# A minibinder against dTDP-4-dehydrorhamnose 3,5-epimerase

The starting design was a 93-residue minibinder that laid two helices across strands and loops of a bacterial dTDP-4-dehydrorhamnose 3,5-epimerase. All structures and binding outcomes here were computed, not measured.

Target sequence: MIQDVEVREAITHEDERGEIVEMLSQSWGFHPAPVHHVYASMIRPGKVKGWVYHKHQCDRMFSLTGFVKYVLWDMRKDSPTHGLINEIYLTERNRGLLLIPPYVVHAVQNIGLIDAIFINMPTEPYNHESPDKYRVTPESVPYSFDKGPGW

Starting design: SEESEEERLKELAELKAFLAVIKKEKGILEKHMNAQIAKLIKKVKEAKADGDAEKKLKNYETQLARLKEWLKDNEDLFEDRIESTEEKIKALQ

In silico complex, binder last:
């Protein structure tokens, strides 16, 4: 596991009416930052979003539906896990809250056959005029996604 | 024509590569969800052995049943796409 990357397994509570899953609670101590900003992202089958990193924020990503692969690359030169790649697979039947620290490059692919939705709850307020989001040239990342036809 | 044959062979190669990818993705899904099934089976056994509350045991049993159903539905989706891709390959051969 890349240093400072964490996955907190989510607990789904089911009863006769349906199910509830908690995505984030400050009482867990998962990260001290409150929730400043929340967004949902939908990825069509086979599609990839990334490669990006942040200089200040952590991401707190939660896979709500579908079958999603998160790929992380530690570009931090002073990290004990520098250069390590993690592949993290989450589904709506294996949910977790994924913490991605600053300067860990990441990309997300829907490897299922239906639209996938994930929620992100970053640790910093969002600045629309100067977003804390930096792209990395795919050729510089030592990882290749299998390209599908965009199912 | 030669151009038409070249296009056919290119499409055929792309379909075969795509078929390999969807089979690989199906296998990855099955691997991860079978691991989750094993975890839930263990939780059900532990809940029965510990005499846990009926609501907690029923929750684990419900999760296990729904996971198996979800996996079956997704396997069916993959199989449908595999079959349709194989039909396209056959039509181009």
């Amino acid at each position: 596991m890349i240093q400072d990357v964490e996955v907190r397994e989510a607990i789904t509570h089911e009863d006769e009416r349906g199910e509830i899953v908690e995505m984030l609670s400050q009482s867990w101590g998962f990260h001290p930052a409150p929730v400043h900003h929340v967004y949902a992202s939908m990825i069509r089958p086979g599609k990839v979003k990334g490669w990006v990193y942040h200089k200040h924020q952590c991401d707190r990503m939660f896979s709500l539906t579908g079958f999603v692969k998160y790929v992380l690359w530690d570009m931090r030169k002073d990290s004990p896990t520098h250069g390590l790649i993690n592949e993290i697979y989450l589904t709506e039947r294996n949910r977790g809250l994924l913490l991605i620290p600053p300067y860990v490059v990441h990309a997300v692919q829907n490897i299922g056959l239906i639209d996938a939705i994930f929620i992100n709850m970053p640790t910093e307020p969002y600045n629309h005029e100067s977003p804390d989001k930096y792209r990395v040239t795919p050729e510089s990342v030592p990882y290749s996604f299998d390209k599908g036809p965009g199912w | 024509s030669e151009e038409s044959e070249e296009e056919r062979l290119k499409e055929l190669a792309e379909l075969k590569a795509f078929l390999a990818v969807i089979k690989k993705e199906k296998g990855i899904l099955e691997k991860h969800m079978n691991a989750q099934i094993a975890k839930l089976i263990k939780k059900v056994k532990e809940a029965k052995a510990d005499g846990d509350a009926e609501k907690k045991l029923k929750n684990y049993e419900t999760q296990l049943a729904r996971l198996k159903e979800w996996l079956k539905d997704n396997e069916d989706l993959f199989e449908d796409r595999i079959e349709s891709t194989e039909e396209k390959i056959k039509a181009l051969q």

On binder helix 1, Phe18 rested on target Pro149, Val21 and Lys24 met target Asp146, and Glu25 lay against target Ile111. Binder Ile28, Leu29, His32 and Met33 covered the target's Phe67, Tyr89 and Thr91, while Gln36 hydrogen-bonded to target Asn94. On helix 2, Arg66 formed a salt bridge with target Glu14, Leu67 and Trp70 sat against target Arg93, and Phe78 touched target Leu113.

## Helix 2 and the target surface around Arg93

Step 1 combined p.Arg66Asn, p.Phe78Trp and p.Arg81Met, and in silico, affinity declined relative to the starting design. The mutations replaced the residues contacting target Glu14 and Leu113, along with binder Arg81, which had no consistent partner. The variant could not be placed reliably, so the cause stayed unresolved.

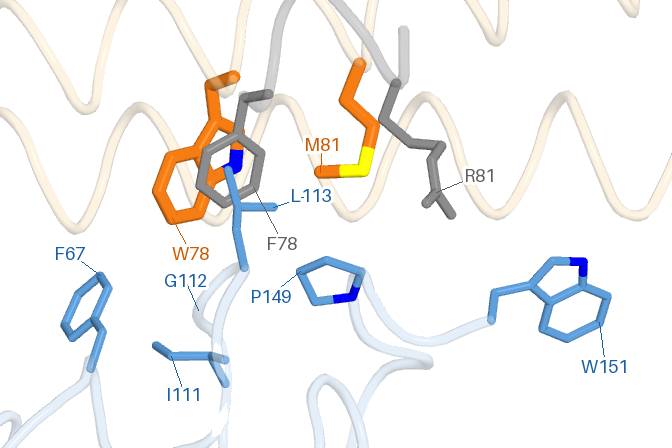
Binder p.Phe78Trp and p.Arg81Met near target Phe67, Leu113 and Pro149, with old side chains gray, new ones orange and target residues blue. Only one of the repeated predictions is pictured each time, with dashes for its possible hydrogen bonds; some don't hold up in repeat predictions, and the text doesn't count them.

Step 2 tried p.Arg66Phe, and the variant was predicted to bind more weakly than the start. Phenylalanine could offer target Glu14 neither a charge nor a hydrogen bond, a plausible cost, although no dependable binding mode emerged. The start remained the working design.

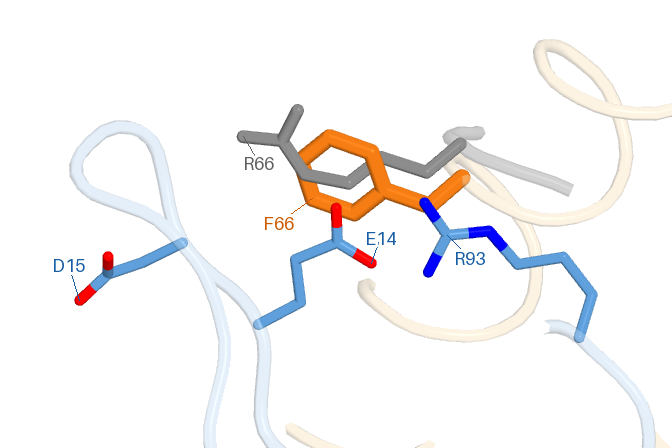
Binder p.Arg66Phe beside target Glu14, Asp15 and Arg93.

Step 3 brought together p.Ile22Leu, p.Arg66Asn and p.Leu67Ala, and the variant was predicted to perform far better against the target. Binder Asn66 replaced the salt bridge to target Glu14 with a hydrogen bond. Ala67 only grazed target Arg93, where leucine had packed, and Leu22 brushed target Leu113, whereas isoleucine had made no steady contact.

Elsewhere, binder Phe18 reached target Gly150, Gln36 bonded to the backbone of target Arg93, and Lys43 paired with target Glu9. These scattered gains suggested that the whole binder had settled differently, but no single mutation could be credited. All three entered the working design.

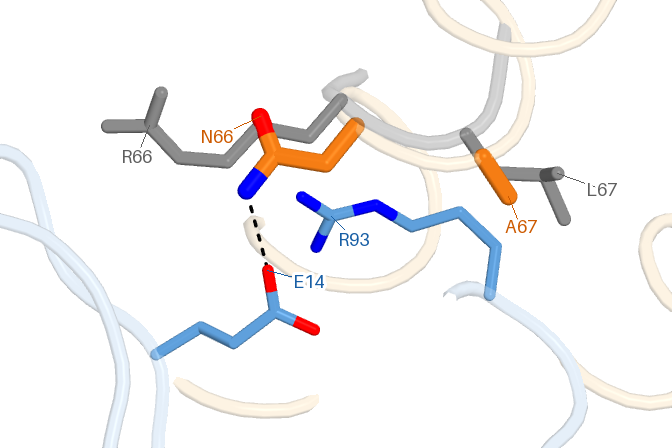
Binder p.Arg66Asn and p.Leu67Ala beside target Glu14 and Arg93.

## The central patch and its edges

Step 4 tested p.Leu29Phe, which sharply lowered predicted affinity. Both side chains lay against target Phe67, but binder Phe18 lost touch with target Gly150. The larger, more rigid ring may have shifted helix 1 even while preserving the local contact.

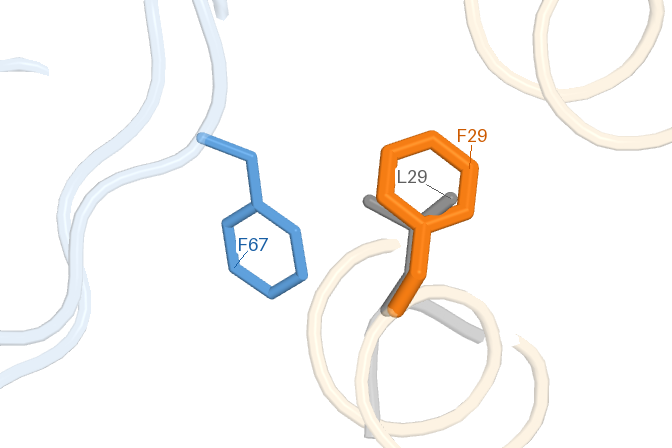
Binder p.Leu29Phe against target Phe67.

In step 5, p.Val21Lys, p.Asn66Thr and p.Trp70Thr made the modelled interaction much weaker than the working design's. Binder Val21 had touched target Asp146 and Trp151, and Asn66 had bonded to target Glu14. Trp70 had spanned target Thr91, Glu92 and Arg93, with a hydrogen bond to that glutamate. Threonine could hardly cover the same area, but with three mutations and no trustworthy placement, that was only one possible cause.

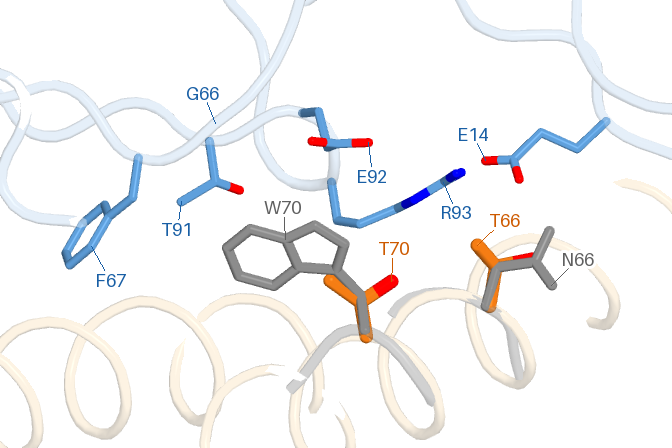
Binder p.Trp70Thr and p.Asn66Thr, overlaid on the earlier pose, near target Glu14, Thr91, Glu92 and Arg93.

Step 6 made p.Ile28Val, and computed affinity fell far below the working design's. Isoleucine had packed against the rings of target Phe67 and Tyr89. The variant's position was uncertain, but so large a cost for one methyl group suggested that this hydrophobic patch needed the longer reach.

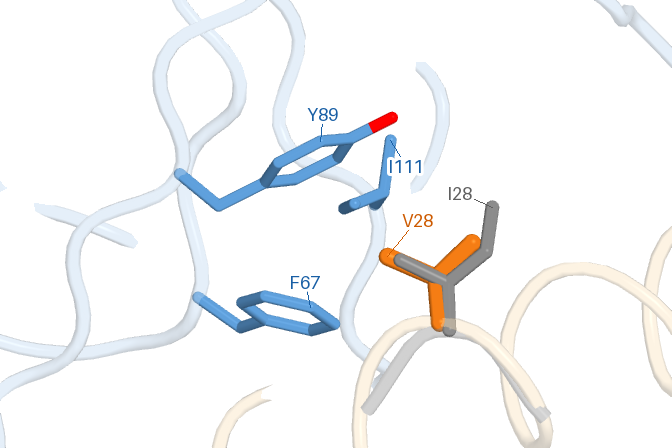
Binder p.Ile28Val, overlaid on the earlier pose, near target Phe67, Tyr89 and Ile111.

Step 7 compared p.Glu14Leu with the working design, and the variant was predicted to bind far more weakly. The binder's own Glu14, on helix 1, had leaned on target Pro149. Leucine might have suited a proline ring, yet no convincing complex formed, and the old contact did not explain the loss.

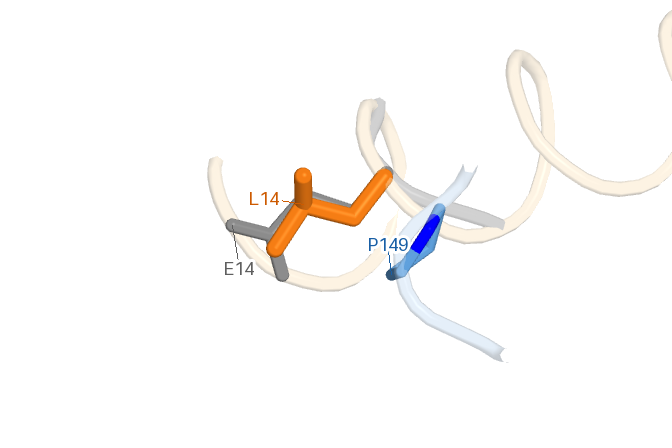
Binder p.Glu14Leu, overlaid on the earlier pose, beside target Pro149.

Step 8 introduced p.Gln36Glu, and the variant performed far worse in the prediction. Glutamine had touched target Asn94 and hydrogen-bonded to the backbone of target Arg93. Glutamate had a similar shape but no donor group, and it put negative charge near target Glu9. Binder Lys39 and Lys43 lost their salt bridges to that residue, and Met33 left target Thr91, consistent with repulsion loosening this end of the helix.

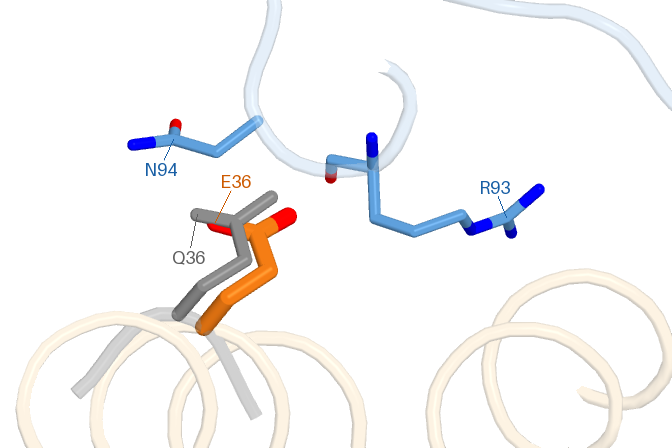
Binder p.Gln36Glu beside target Arg93 and Asn94.

## The flanking loops and neighbouring strands

Step 9 tested p.Phe18Glu, which raised predicted affinity. The ring had lain along the target loop from Gly148 to Trp151, whereas glutamate touched only Pro149 there. Binder Val21 gained a contact with target Lys147, but the contacts did not clearly explain the improvement. The mutation was carried forward.

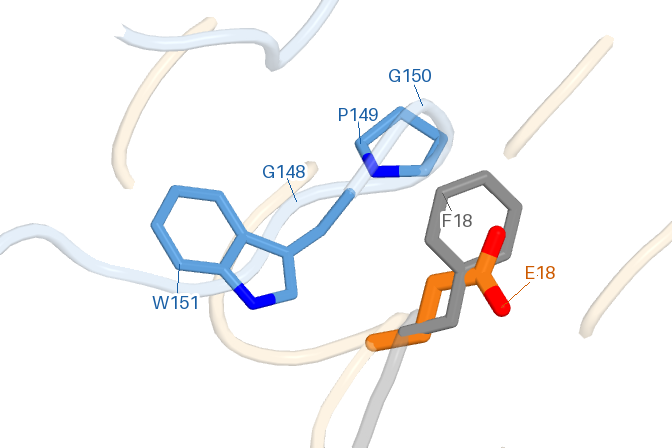
Binder p.Phe18Glu beside target Gly148, Pro149, Gly150 and Trp151.

In step 10, p.Asn59Glu weakened the modelled interaction relative to the new working design. This helix 2 position traded a hydrogen bond to the backbone of target Glu14 for bonding and packing with target His13. Binder Asn66 gained packing against target Glu14, but Gln63 lost it, and Thr62 left target Asp15. Losing the backbone bond, or adding an acid beside an acidic stretch, may have outweighed the gains.

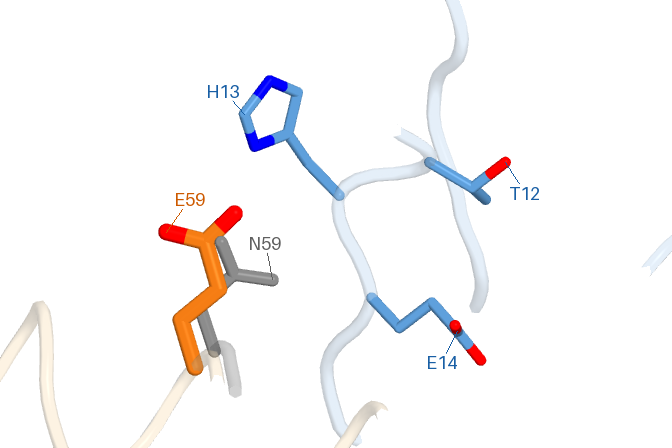
Binder p.Asn59Glu beside target Thr12, His13 and Glu14.

Step 11 paired p.Val21Lys with p.Thr62Lys, and affinity declined in silico. Valine had touched target Asp146, Lys147 and Gly148, of which lysine kept only Asp146. Binder Lys62 met target Glu14 and Asp15 as threonine had, and neither new lysine formed a salt bridge despite the nearby acids. Helix 2 gained contacts with target His13 and Arg93, while binder Leu22 lost target Pro149. The two mutations' effects could not be separated.

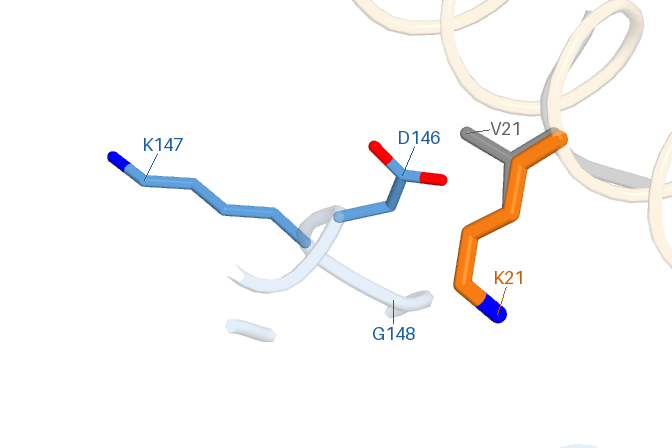
Binder p.Val21Lys beside target Asp146, Lys147 and Gly148.

Step 12 combined p.Glu25Lys, p.Leu29Trp and p.Asn59Arg, and the variant was expected to bind much more weakly than the working design. The original residues had contacted target Ile111, Phe67 and the Glu14 backbone, respectively. Their replacements could not be located with confidence. Crowding at binder position 29 would have fitted step 4, though any of the three could have contributed.

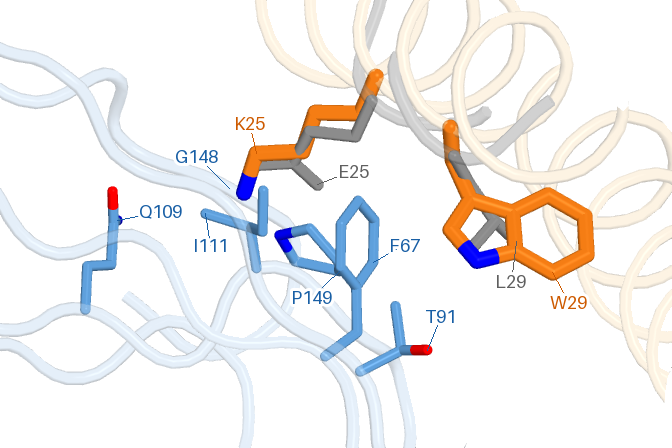
Binder p.Glu25Lys and p.Leu29Trp, overlaid on the earlier pose, near target Phe67, Thr91 and Ile111.

Step 13 made p.Glu25Tyr, and the variant was predicted to outperform the working design. Glutamate had simply rested against hydrophobic target Ile111. Tyrosine kept that contact, packed against target Asp146, and hydrogen-bonded to target Lys69 and Asp146. Its ring and hydroxyl probably suited a nonpolar surface with a charged rim. Binder Val21 also reached target Trp151, and Phe78 reached target Phe67. The mutation was kept.

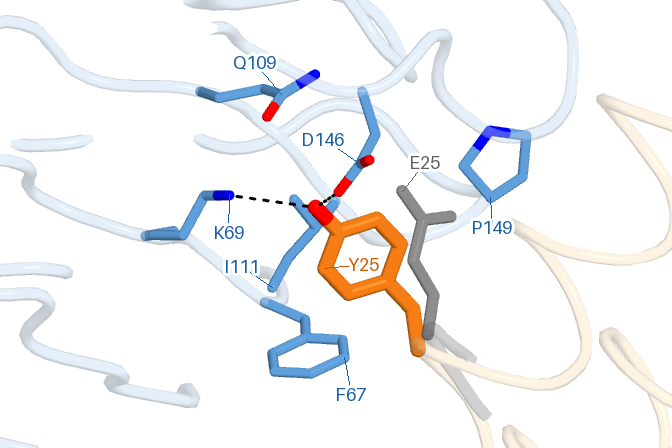
Binder p.Glu25Tyr among target Phe67, Lys69, Ile111 and Asp146.

Step 14 applied p.Tyr25Glu, p.Ile28Lys and p.Asn59Ile, which together greatly lowered predicted affinity. The reversion gave up the tyrosine's hydrogen bonds. Binder Lys28 still touched target Tyr89 but brought positive charge close to target Lys69. Ile59 merely skimmed target His13 and lacked asparagine's bond to the target Glu14 backbone. Contacts with target Trp151, Asp15 and Thr12 also dropped away, although binder Asn66 gained packing on target Glu14. Each mutation was a plausible liability.

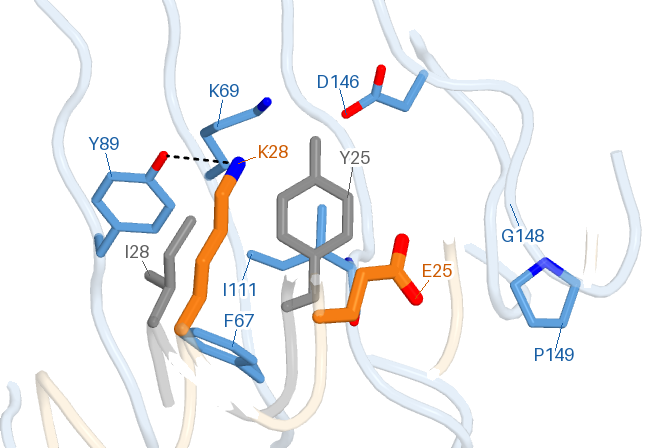
Binder p.Tyr25Glu and p.Ile28Lys near target Lys69, Tyr89, Ile111 and Asp146.

In step 15, p.Glu18Phe and p.Arg81Glu strengthened the modelled interaction. Binder Glu18 had by then only grazed target Gly150, and the restored ring packed against target Gly148, Pro149 and Trp151. Binder Arg81 had come to rest on target Leu113, which glutamate scarcely reached. Since step 9 had favored glutamate at position 18, the gain could have come from Glu81 or from phenylalanine fitting differently alongside binder Tyr25. Both mutations joined the working design.

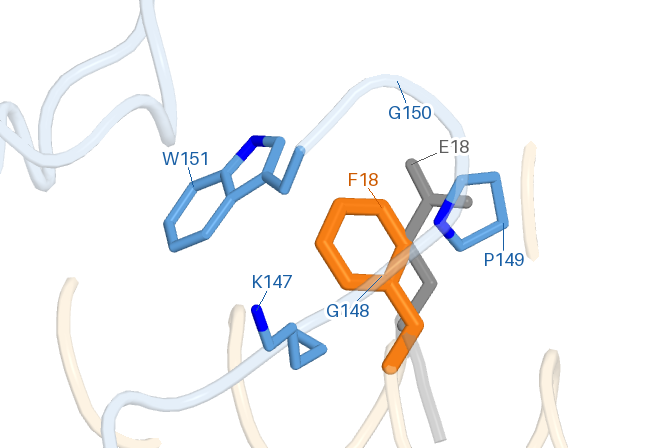
Binder p.Glu18Phe beside the target loop from Lys147 to Trp151.

Step 16 paired p.Leu29Val with p.Leu77Tyr, and computed affinity dropped steeply relative to the working design. The two positions kept their contacts with target Phe67 and Leu113, respectively, and tyrosine added a hydrogen bond to the backbone of target Pro149. Other binder residues gathered on that proline, but Phe18 lost target Gly148, Tyr25 lost target Trp151, and Met33 lost target Thr91. The binder may have shifted unfavorably, through either mutation, and neither was kept.

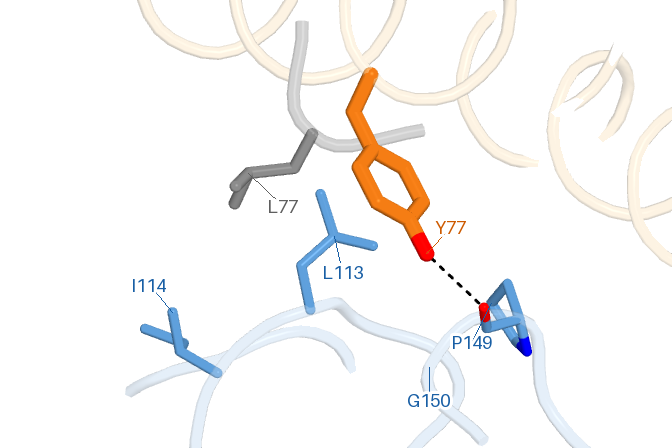
Binder p.Leu77Tyr near target Leu113, Ile114, Pro149 and Gly150.

## The whole interface

The best design came from step 15 and ranked far above the start, with a confidently predicted interface. It differed from the start by p.Ile22Leu, p.Glu25Tyr, p.Arg66Asn, p.Leu67Ala and p.Arg81Glu.

Final design: SEESEEERLKELAELKAFLAVLKKYKGILEKHMNAQIAKLIKKVKEAKADGDAEKKLKNYETQLANAKEWLKDNEDLFEDEIESTEEKIKALQ

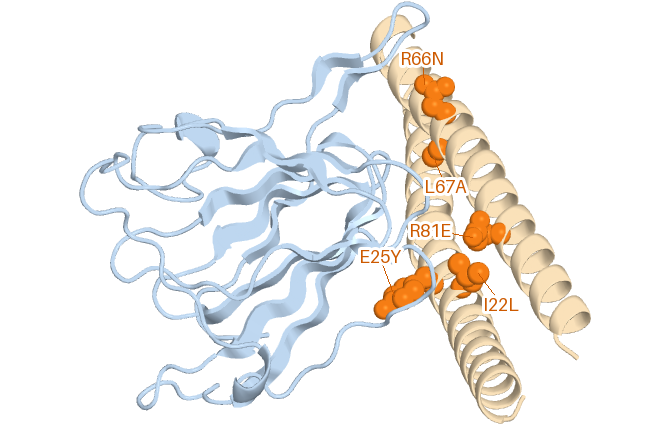
The final complex, with the target pale blue, the binder pale orange and side chains that differ from the start as orange spheres.

On helix 1, the predictions favored closely fitted aliphatic side chains, Ile28 and Leu29, over target Tyr89 and Phe67. They favored tyrosine at position 25 to cover target Ile111 while bonding to target Lys69 and Asp146, and neutral Gln36 at the backbone of target Arg93. Binder Val21 and Lys24 held the loop around target Asp146, and glutamate beat leucine at binder position 14, while the preference at position 18 stayed unsettled.

On helix 2, the favored design presented neutral polar Asn59, Thr62, Gln63 and Asn66 to the target stretch from Thr12 to Asp15. It kept the broad Trp70 ring across target Thr91 to Arg93, with small Ala67 nearby, and hydrophobic Leu77 and Phe78 on target Leu113, though most of these were never varied alone.

The predictions argued against shortening binder position 28, placing an aromatic ring at 29 or 66, and putting acids at 36 or 59, close to the target's own negative charges.